Biochemist: The starting design is an antibody Fv against a glyoxalase/bleomycin resistance protein/dioxygenase from Acaryochloris, with residues numbered sequentially along each chain.

Target: MTSTPKESMAQNQFSGLSPILNVSSIPTSIDYYVNVLGFQKDWDWGDPPTFASVSRDDVCIFLCQGAQGQPGTWISIFVADVDALFIDYKAKGAKIRQAPTNFSWGMREMNIEDPDGHRLRVGSATNEPSDGVPLCED

Starting Fv: VH: EVKLVESGGGLVKPGGSLKLSCTASGIFMGLFVLSWVRQIPEKRLEWVASIQAFVENHYPDSVKGRFTISRDNVRNILYLQMSSLRSEDTALYYCARGTNLQYWGQGTLVTVSS VL: DIVMTQAAFSNPVTLGTSASISCRSTKSVVDDLGINNLYWYLQKPGQSPQLLIYQLSIRASGVPDRFSSSGSGTDFTLRISRVEAEDVGVYYCAQNRDDIYTFGGGTKLEIK

Backbone model:
């Protein structure tokens, strides 16, 4: 009997994700994510910049000038208190497509749009019943 | 939750070397700016190194050439290799995650003394 | 290179009233994108520093709205409305313009 060789598969644990968003202007997108959505500007690359990183808490988003995707990409972000965040984002002029709404999949979500039409579904878990309102896709 | 734990501190003679480690749980640290910050007890904070994803590492003049920050993204470990240690390097060494230094460990003490 | 200067002590405050902590830099902390690279940290006794404010005015997650920060490129003020006993500690300003971090010397907040 020989030893079992199974331990190598555990080494392939997925440990993170960073969406790459196609943006028309790195400075414009950094300004929105920083000053409206409260992200930290981390770094940029290129002169003029063609790639950048913004982050908030454990969430990191890359921004790419005119490449690595299409405008209008949707991402989902989980936060502790979507209602508190909504009050802040509304006060800061975020483009809110849908205010926090209870959905049938156990999440209370708001829908935010960025300058390039990317959509952020920002949500917190909830035990409350659905509000019976469809997700805002337009 | 983010949890950072430093290790590898201790007593070392001037001119000696130490390698500090910082382990993390909960998230892949390779996406984030990582830093080492030191503190003389109950005194000023001093940044000593940062490492970023696609750009060069950064150091203040006080440690440049003597300290090297590095990371093992597979094991999710941050390192600080310290060489040519001096008495003024005596401090509590924190690791921190994020460009804004949002998450901090509890620190590991380095004492440089004869 | 950018030196951050703070007074070592604030004026003692009565619980429930407001406090202000000042910080000055020797050069502007505003970068080419117009971002203020100014940060505030609180270190409570026996604890690691905790981020309060980043990029001049953005509160970190979990920081109550009674903390606010304002300033110019070289003069900064942290304001704490309705001071609570848990606010006791040392407040540090810091900057990271050009990827070089420097910290102020810290200002100890005292309760009367």
């Amino acid at each position: 009997m020989t030893s079992t060789p199974k331990e190598s598969m555990a080494q392939n644990q997925f440990s993170g994700l960073s969406p790459i968003l196609n943006v028309s202007s790195i400075p414009t997108s950094i300004d929105y994510y920083v000053n409206v959505l409260g992200f930290q500007k981390d770094w940029d690359w290129g002169d003029p910049p063609t790639f950048a990183s913004v982050s908030r808490d454990d969430v990191c988003i890359f921004l790419c000038q005119g490449a690595q995707g299409q405008p209008g990409t949707w991402i989902s972000i989980f936060v502790a208190d979507v209602d508190a965040l909504f009050i802040d984002y509304k006060a800061k002029g975020a483009k809110i497509r849908q205010a926090p709404t209870n959905f049938s999949w156990g999440m209370r979500e708001m829908n935010i749009e960025d300058p390039d039409g990317h959509r952020l579904r920002v949500g917190s878990a909830t035990n409350e019943p659905s509000d019976g309102v469809p997700l805002c896709e337009d | 939750e983010v949890k950072l734990v430093e290790s590898g501190g201790g007593l070392v003679k001037p001119g000696g070397s130490l390698k500090l480690s910082c382990t993390a749980s909960g998230i892949f640290m390779g996406l984030f700016v990582l830093s080492w910050v030191r503190q003389i007890p109950e005194k000023r904070l001093e940044w000593v190194a940062s490492i970023q994803a696609f750009v060069e590492n950064h150091y203040p003049d006080s440690v440049k050439g003597r300290f090297t920050i590095s990371r093992d993204n597979v094991r999710n470990i941050l390192y600080l290799q310290m060489s040519s240690l001096r008495s003024e390097d005596t401090a509590l060494y924190y690791c921190a995650r994020g460009t804004n230094l949002q998450y901090w460990g509890q620190g590991t003490l380095v004492t440089v003394s004869s | 290179d950018i030196v951050m200067t703070q007074a070592a002590f604030s004026n003692p405050v009565t619980l429930g009233t407001s406090a202000s902590i000042s910080c000055r830099s020797t050069k502007s902390v505003v970068d080419d994108l117009g971002i203020n690279n100014l940060y505030w940290y609180l270190q409570k006794p026996g604890q690691s520093p905790q981020l309060l404010i980043y990029q001049l005015s953005i509160r970190a997650s979990g920081v109550p709205d009674r903390f606010s920060s304002s300033g110019s490129g070289t003069d900064f003020t942290l304001r704490i409305s309705r001071v609570e006993a848990e606010d006791v500690g040392v407040y540090y300003c810091a900057q990271n313009r050009d990827d070089i971090y420097t910290f102020g010397g810290g200002t100890k907040l005292e309760i009367k």

How does it sit?

Structural biologist: The light chain meets the target's Pro27–Val34 helix and Gly38–Lys41 stretch. The heavy chain reaches target Ser15, Trp43 and Phe62, and both chains contact Gln40 and Asp57. Every structure and binding effect here is computed, not measured.

Biochemist: The first round changes light-chain tyrosine 54 to arginine. This framework tyrosine lies against target Gly38 and Gln40, hydrogen-bonding to the Gly38 backbone. Does predicted affinity rise or fall?

Structural biologist: It falls sharply, and no reliable binding mode emerges. A flexible, charged chain probably cannot replace a flat ring that both packs and positions a hydroxyl.

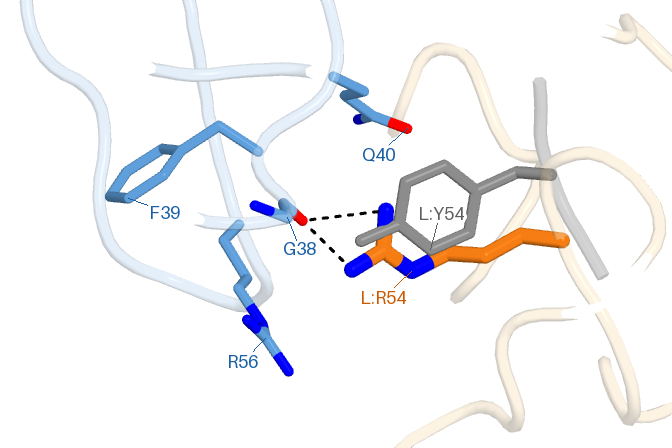
Light-chain tyrosine 54 to arginine near target Gly38, Phe39, Gln40 and Arg56, with the old side chain gray, the new one orange and target residues blue. Here and below, any dashes link polar atoms that lie close in one sampled model; the description keeps to bonds found in a majority of the models.

Biochemist: Next come heavy-chain threonine 99 to leucine and light-chain arginine 59 to proline. Thr99 touches target Gln40 and hydrogen-bonds to Asp42; Arg59 has no steady contact. How would the interaction change?

Structural biologist: It is predicted to weaken greatly, leaving the placement uncertain. Leucine lacks the hydroxyl and proline could distort its loop, so either may be responsible.

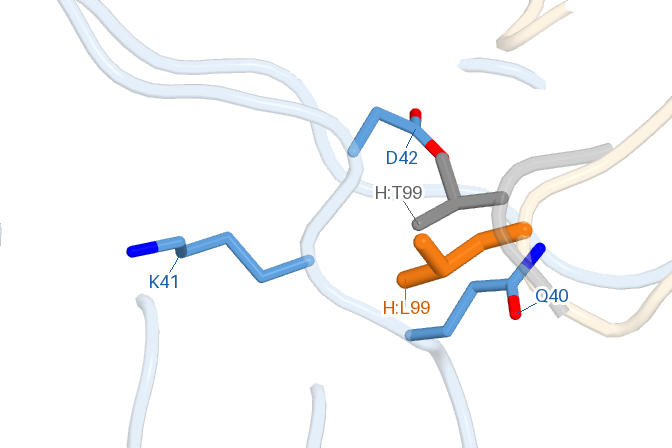
Heavy-chain threonine 99 to leucine, with target Gln40, Lys41 and Asp42.

Biochemist: Will heavy-chain glycine 98 to asparagine, with light-chain asparagine 36 to threonine, engage the target more strongly? Neither original residue makes steady contact.

Structural biologist: Yes, more strongly in the prediction, and the pair becomes the baseline. Asn98 hydrogen-bonds to the target's Asp57 backbone, while Thr36 stays out of contact. Light-chain Leu33 gains target Lys41, and heavy-chain Phe32 loses Cys60. The new bond plausibly helps, though neither replacement is tested alone.

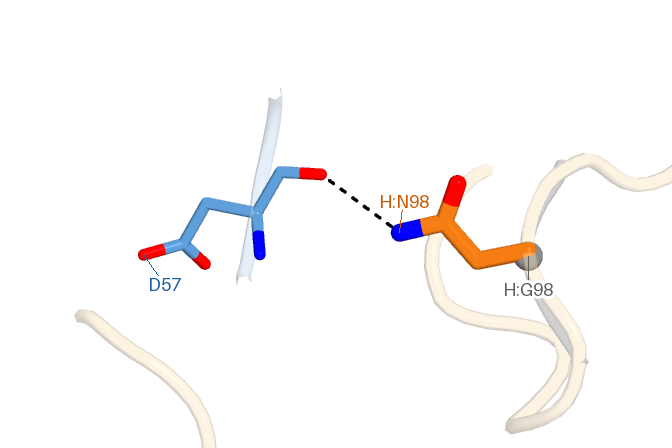
Heavy-chain glycine 98 to asparagine, with target Asp57.

Biochemist: Rate heavy-chain phenylalanine 32 to leucine with light-chain leucine 33 to glycine. Phe32 rests on target Asp58, and Leu33 on Pro27, Ile30 and Lys41.

Structural biologist: The pair hurts predicted binding badly, and the complex is poorly defined. Both replacements shrink packing side chains, and glycine probably leaves the helix patch bare.

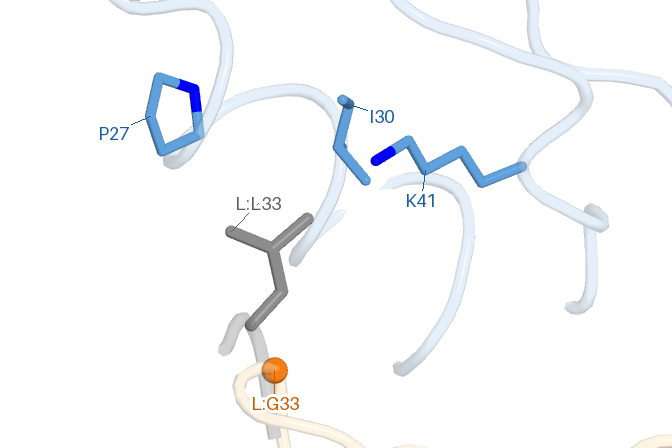
Light-chain leucine 33 to glycine, with target Pro27, Ile30 and Lys41.

Biochemist: Would light-chain leucine 33 to glycine help or hurt alongside heavy-chain asparagine 98 to arginine? Those residues hold the helix patch and the target's Asp57 backbone, respectively.

Structural biologist: Hurt, severely, by prediction, with no dependable placement. Gly33 is the shared suspect in these two rounds, but arginine may also be too bulky.

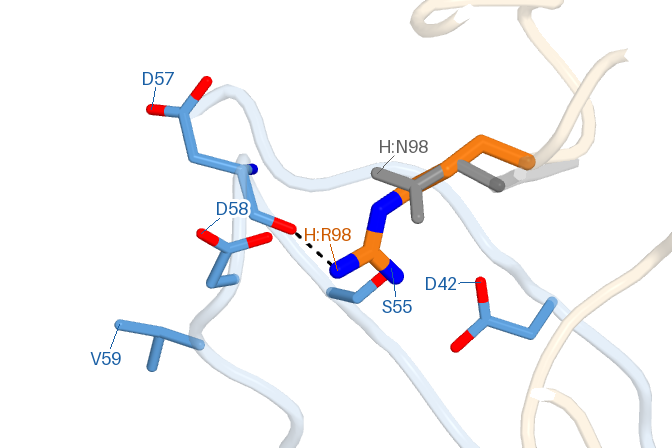
Heavy-chain asparagine 98 to arginine, with target Asp42, Ser55, Asp57, Asp58 and Val59.

Biochemist: Does heavy-chain tyrosine 103 to leucine, with light-chain tyrosine 39 to leucine, weaken or strengthen binding? In the baseline, Tyr103 leans on target Asp57 and Tyr39 hydrogen-bonds to Gln40.

Structural biologist: It greatly weakens predicted binding, and the orientation is unresolved. Leucine offers neither ring nor hydroxyl, though I cannot say which position suffers more.

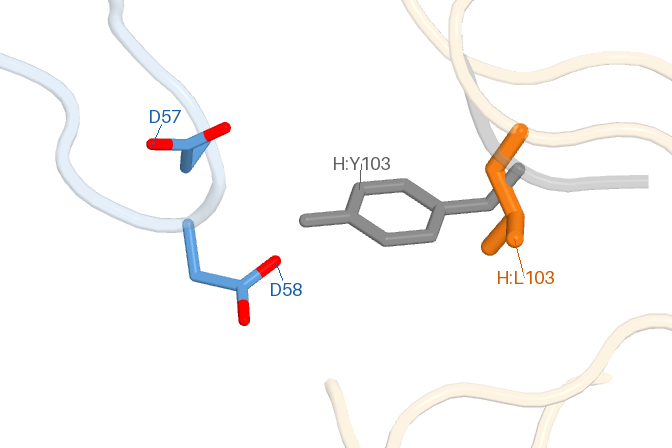
Heavy-chain tyrosine 103 to leucine, with target Asp57 and Asp58.

Biochemist: Now take heavy-chain tyrosine 103 to glycine and light-chain serine 61 to lysine. Both originals contact target Asp57, the serine through a hydrogen bond. Is affinity gained or lost?

Structural biologist: Much predicted affinity is lost, with no convincing arrangement. Lysine complements aspartate's charge but may be too long here, and losing the ring could also explain it.

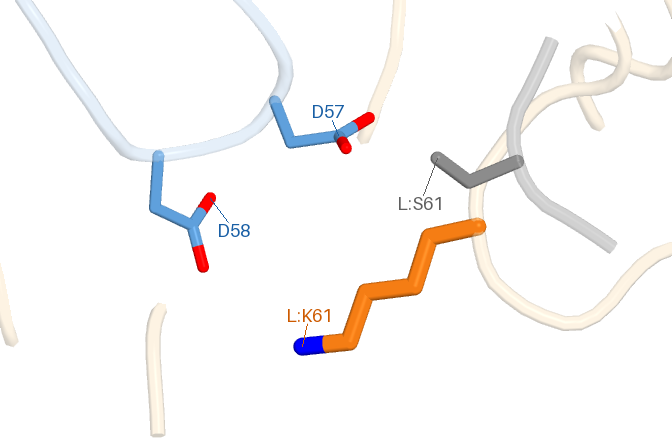
Light-chain serine 61 to lysine, with target Asp57 and Asp58.

Biochemist: How would heavy-chain phenylalanine 32 to tyrosine and light-chain glutamine 55 to valine change things? Phe32 touches target Asp58; Gln55 hydrogen-bonds to Gln40 and the Phe39 and Lys41 backbones.

Structural biologist: They would weaken the modelled interaction considerably. Tyr32 keeps its packing and adds a bond to the Asp58 backbone, but Val55 only touches target Val34. Losing the glutamine's hydrogen-bond network is the likelier cause.

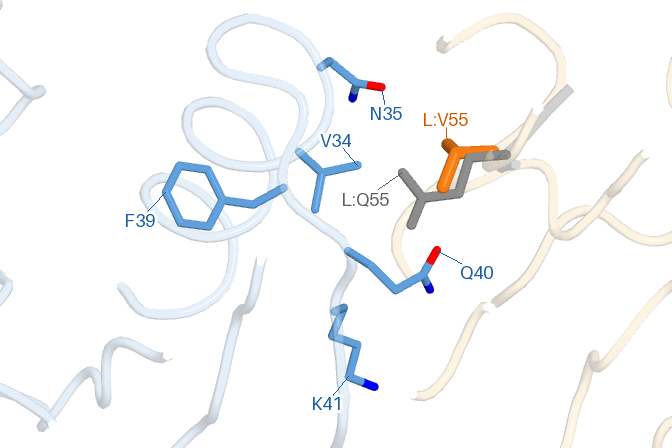
Light-chain glutamine 55 to valine, with target Val34, Asn35, Phe39, Gln40 and Lys41.

Biochemist: Will heavy-chain phenylalanine 54 to aspartate and asparagine 100 to aspartate tighten binding? Phe54 sits against target Trp43 and Phe51, and Asn100 against Gln40.

Structural biologist: No, predicted binding is far weaker, and the docking is uncertain. Aspartate suits an aromatic patch poorly, and added negative charge may repel this acidic surface.

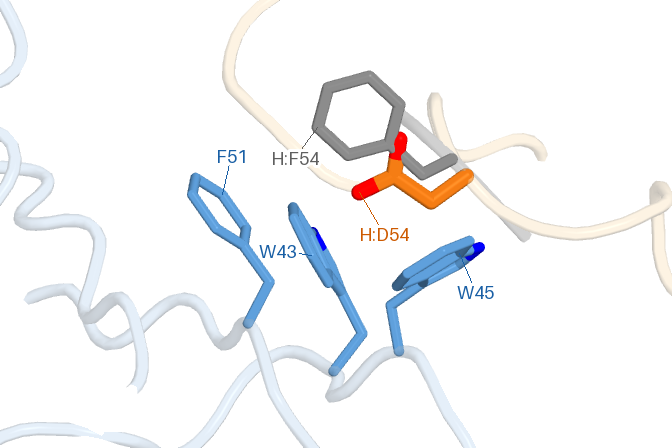
Heavy-chain phenylalanine 54 to aspartate, overlaid on the earlier design's pose, with target Trp43, Trp45 and Phe51.

Biochemist: Rate heavy-chain asparagine 100 to leucine alone, again at the contact with target Gln40.

Structural biologist: It hurts the prediction greatly, yielding no trustworthy complex. Leucine is similar in size, so the neutral, polar amide may matter, perhaps for loop shape. Packing alone does not explain it.

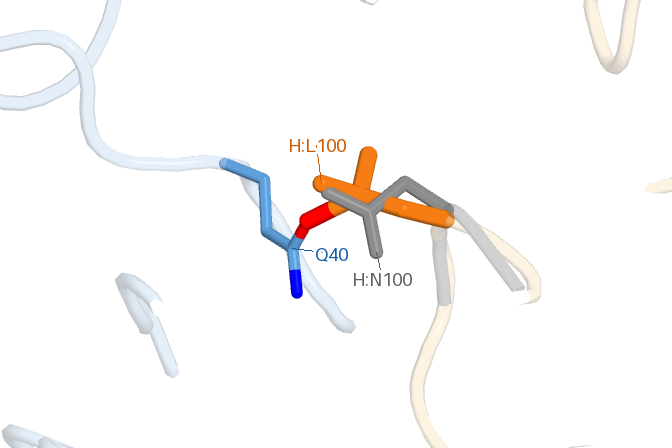
Heavy-chain asparagine 100 to leucine, with target Gln40.

Biochemist: Would heavy-chain isoleucine 27 to lysine and threonine 99 to asparagine help or hurt? Ile27 touches target Asp58; Thr99 contacts Gln40 and bonds to Asp42.

Structural biologist: Hurt, in the model. Lys27 keeps its packing and bonds to the Asp58 backbone, while Asn99 trades threonine's contacts for a Lys41 backbone bond. New contacts appear with target Gln40, Trp45 and Arg56, but heavy-chain Phe28 loses Ser15 and Leu31 loses Gly16. Those losses may outweigh the gains.

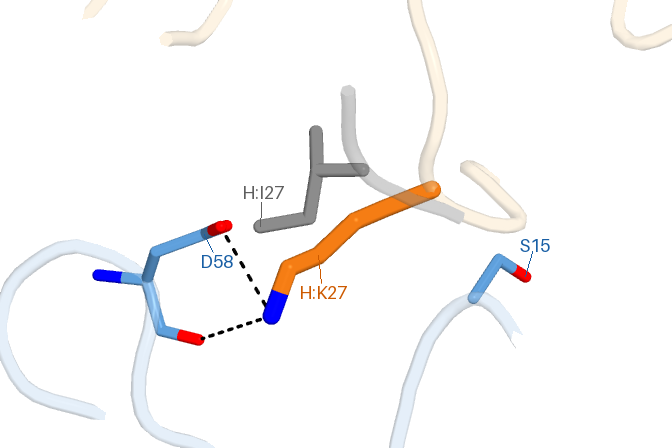
Heavy-chain isoleucine 27 to lysine, with target Ser15 and Asp58.

Biochemist: Does light-chain leucine 33 to phenylalanine weaken or strengthen binding? The leucine covers target Pro27, Ile30 and Lys41.

Structural biologist: It strengthens predicted binding and joins the baseline. Phe33 keeps those contacts and reaches target Asp44 and Pro49. The larger ring apparently fills the patch better, consistent with the losses in both glycine variants.

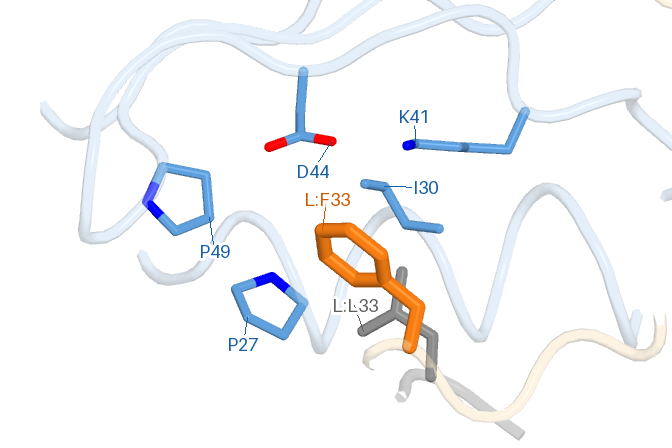
Light-chain leucine 33 to phenylalanine, with target Pro27, Ile30, Lys41, Asp44 and Pro49.

Biochemist: Consider heavy-chain leucine 31 to proline with threonine 99 to asparagine. Leu31 now just grazes target Leu17, Ser18, Cys60 and Phe62; Thr99 still holds Gln40 and Asp42. Does affinity rise or fall?

Structural biologist: Predicted affinity falls. Pro31 settles on Cys60 and Phe62, and Asn99 keeps its packing while bonding to the Lys41 and Asp42 backbones. However, heavy-chain Ile27 leaves Asp58 and Phe28 loses its backbone bond to Ser15. Both Asn99 variants lose that bond, but each also alters the first heavy-chain loop, so the cause is ambiguous.

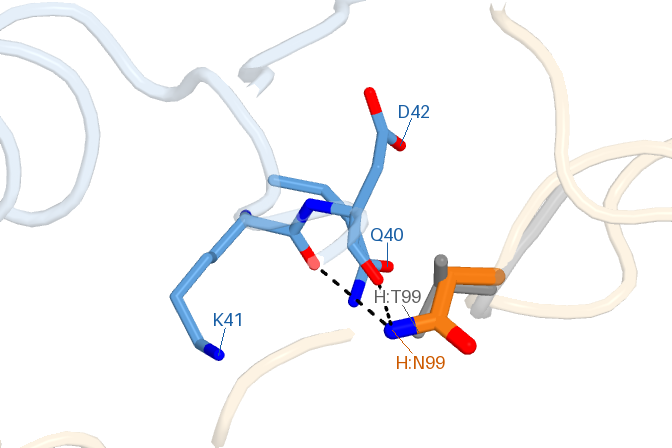
Heavy-chain threonine 99 to asparagine, with target Gln40, Lys41 and Asp42.

Biochemist: How would heavy-chain glutamine 52 to asparagine and phenylalanine 54 to isoleucine affect the interaction? Both touch target Trp43, and Phe54 currently also meets Trp45 and Phe51.

Structural biologist: They are predicted to strengthen it, and both carry forward. Asn52 stays on Trp43; Ile54 keeps the tryptophans but loses Phe51. Smaller side chains may fit more comfortably, though the contacts show no obvious gain.

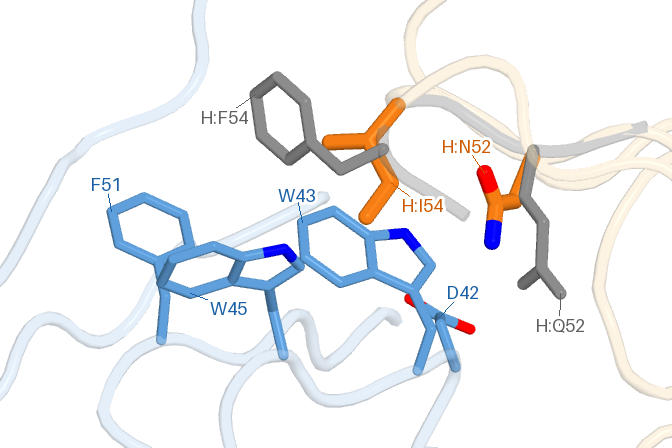
Heavy-chain phenylalanine 54 to isoleucine and glutamine 52 to asparagine, with target Asp42, Trp43, Trp45 and Phe51.

Biochemist: Will light-chain aspartate 32 to serine and isoleucine 58 to threonine give stronger engagement? Asp32 has no steady contact, and Ile58 rests on target Gly38.

Structural biologist: Yes, stronger by prediction, so both enter the baseline. Ser32 makes no steady contact either, and Thr58 stays on Gly38. Contacts do not explain the gain, though removing negative charge near an acidic target might.

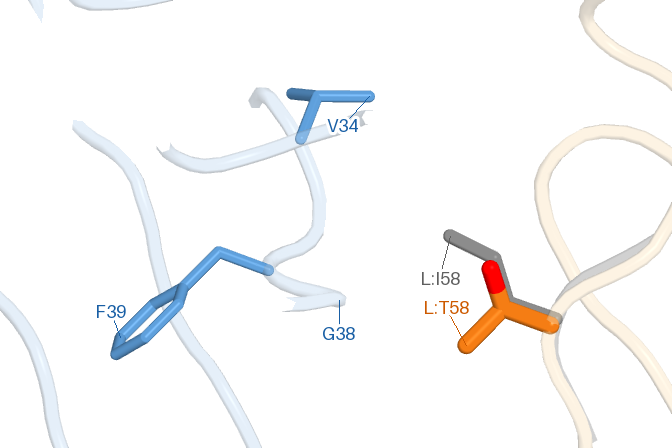
Light-chain isoleucine 58 to threonine, with target Val34, Gly38 and Phe39.

Biochemist: Which design is best overall?

Structural biologist: That last one, with a confidently modelled interface and far better predicted binding than the start. It carries heavy-chain Asn52, Ile54 and Asn98, and light-chain Ser32, Phe33, Thr36 and Thr58.

Final Fv: VH: EVKLVESGGGLVKPGGSLKLSCTASGIFMGLFVLSWVRQIPEKRLEWVASINAIVENHYPDSVKGRFTISRDNVRNILYLQMSSLRSEDTALYYCARNTNLQYWGQGTLVTVSS VL: DIVMTQAAFSNPVTLGTSASISCRSTKSVVDSFGITNLYWYLQKPGQSPQLLIYQLSTRASGVPDRFSSSGSGTDFTLRISRVEAEDVGVYYCAQNRDDIYTFGGGTKLEIK

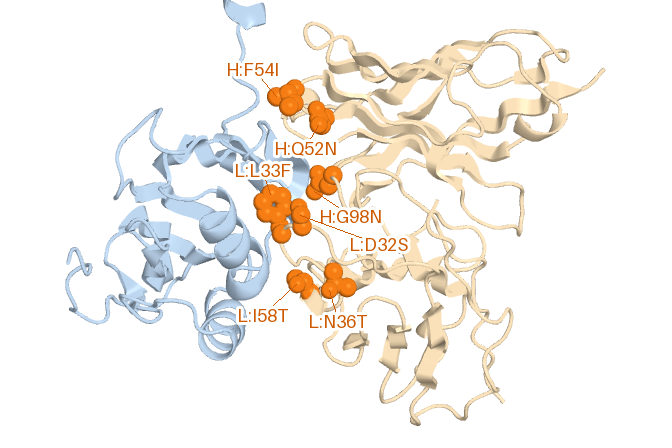
The whole final complex, with the target pale blue, the binder pale orange and side chains that differ from the start as orange spheres.

Biochemist: What does this target want from a binder?

Structural biologist: The predictions favor a polar center with hydrophobic edges. Around target Gly38–Asp42, they favor the hydroxyls and amides of light-chain Tyr39, Tyr54 and Gln55 and heavy-chain Thr99 and Asn100. At Asp57 and Asp58, they retain heavy-chain Arg97's salt bridge and hydrogen bonds from heavy-chain Asn98, Gln102 and light-chain Ser61.

At the edges, they favor an aromatic at light-chain 33, a hydrophobe at heavy-chain 54 against the tryptophans, and heavy-chain Phe28's backbone bond to Ser15. They disfavor aliphatic replacements in the polar center, stripping away packing side chains, and adding aspartates; simply adding positive charge brings no predicted gain either. Light-chain Tyr54 and Phe33 and heavy-chain Asn100 have the clearest evidence, since only those positions are changed alone.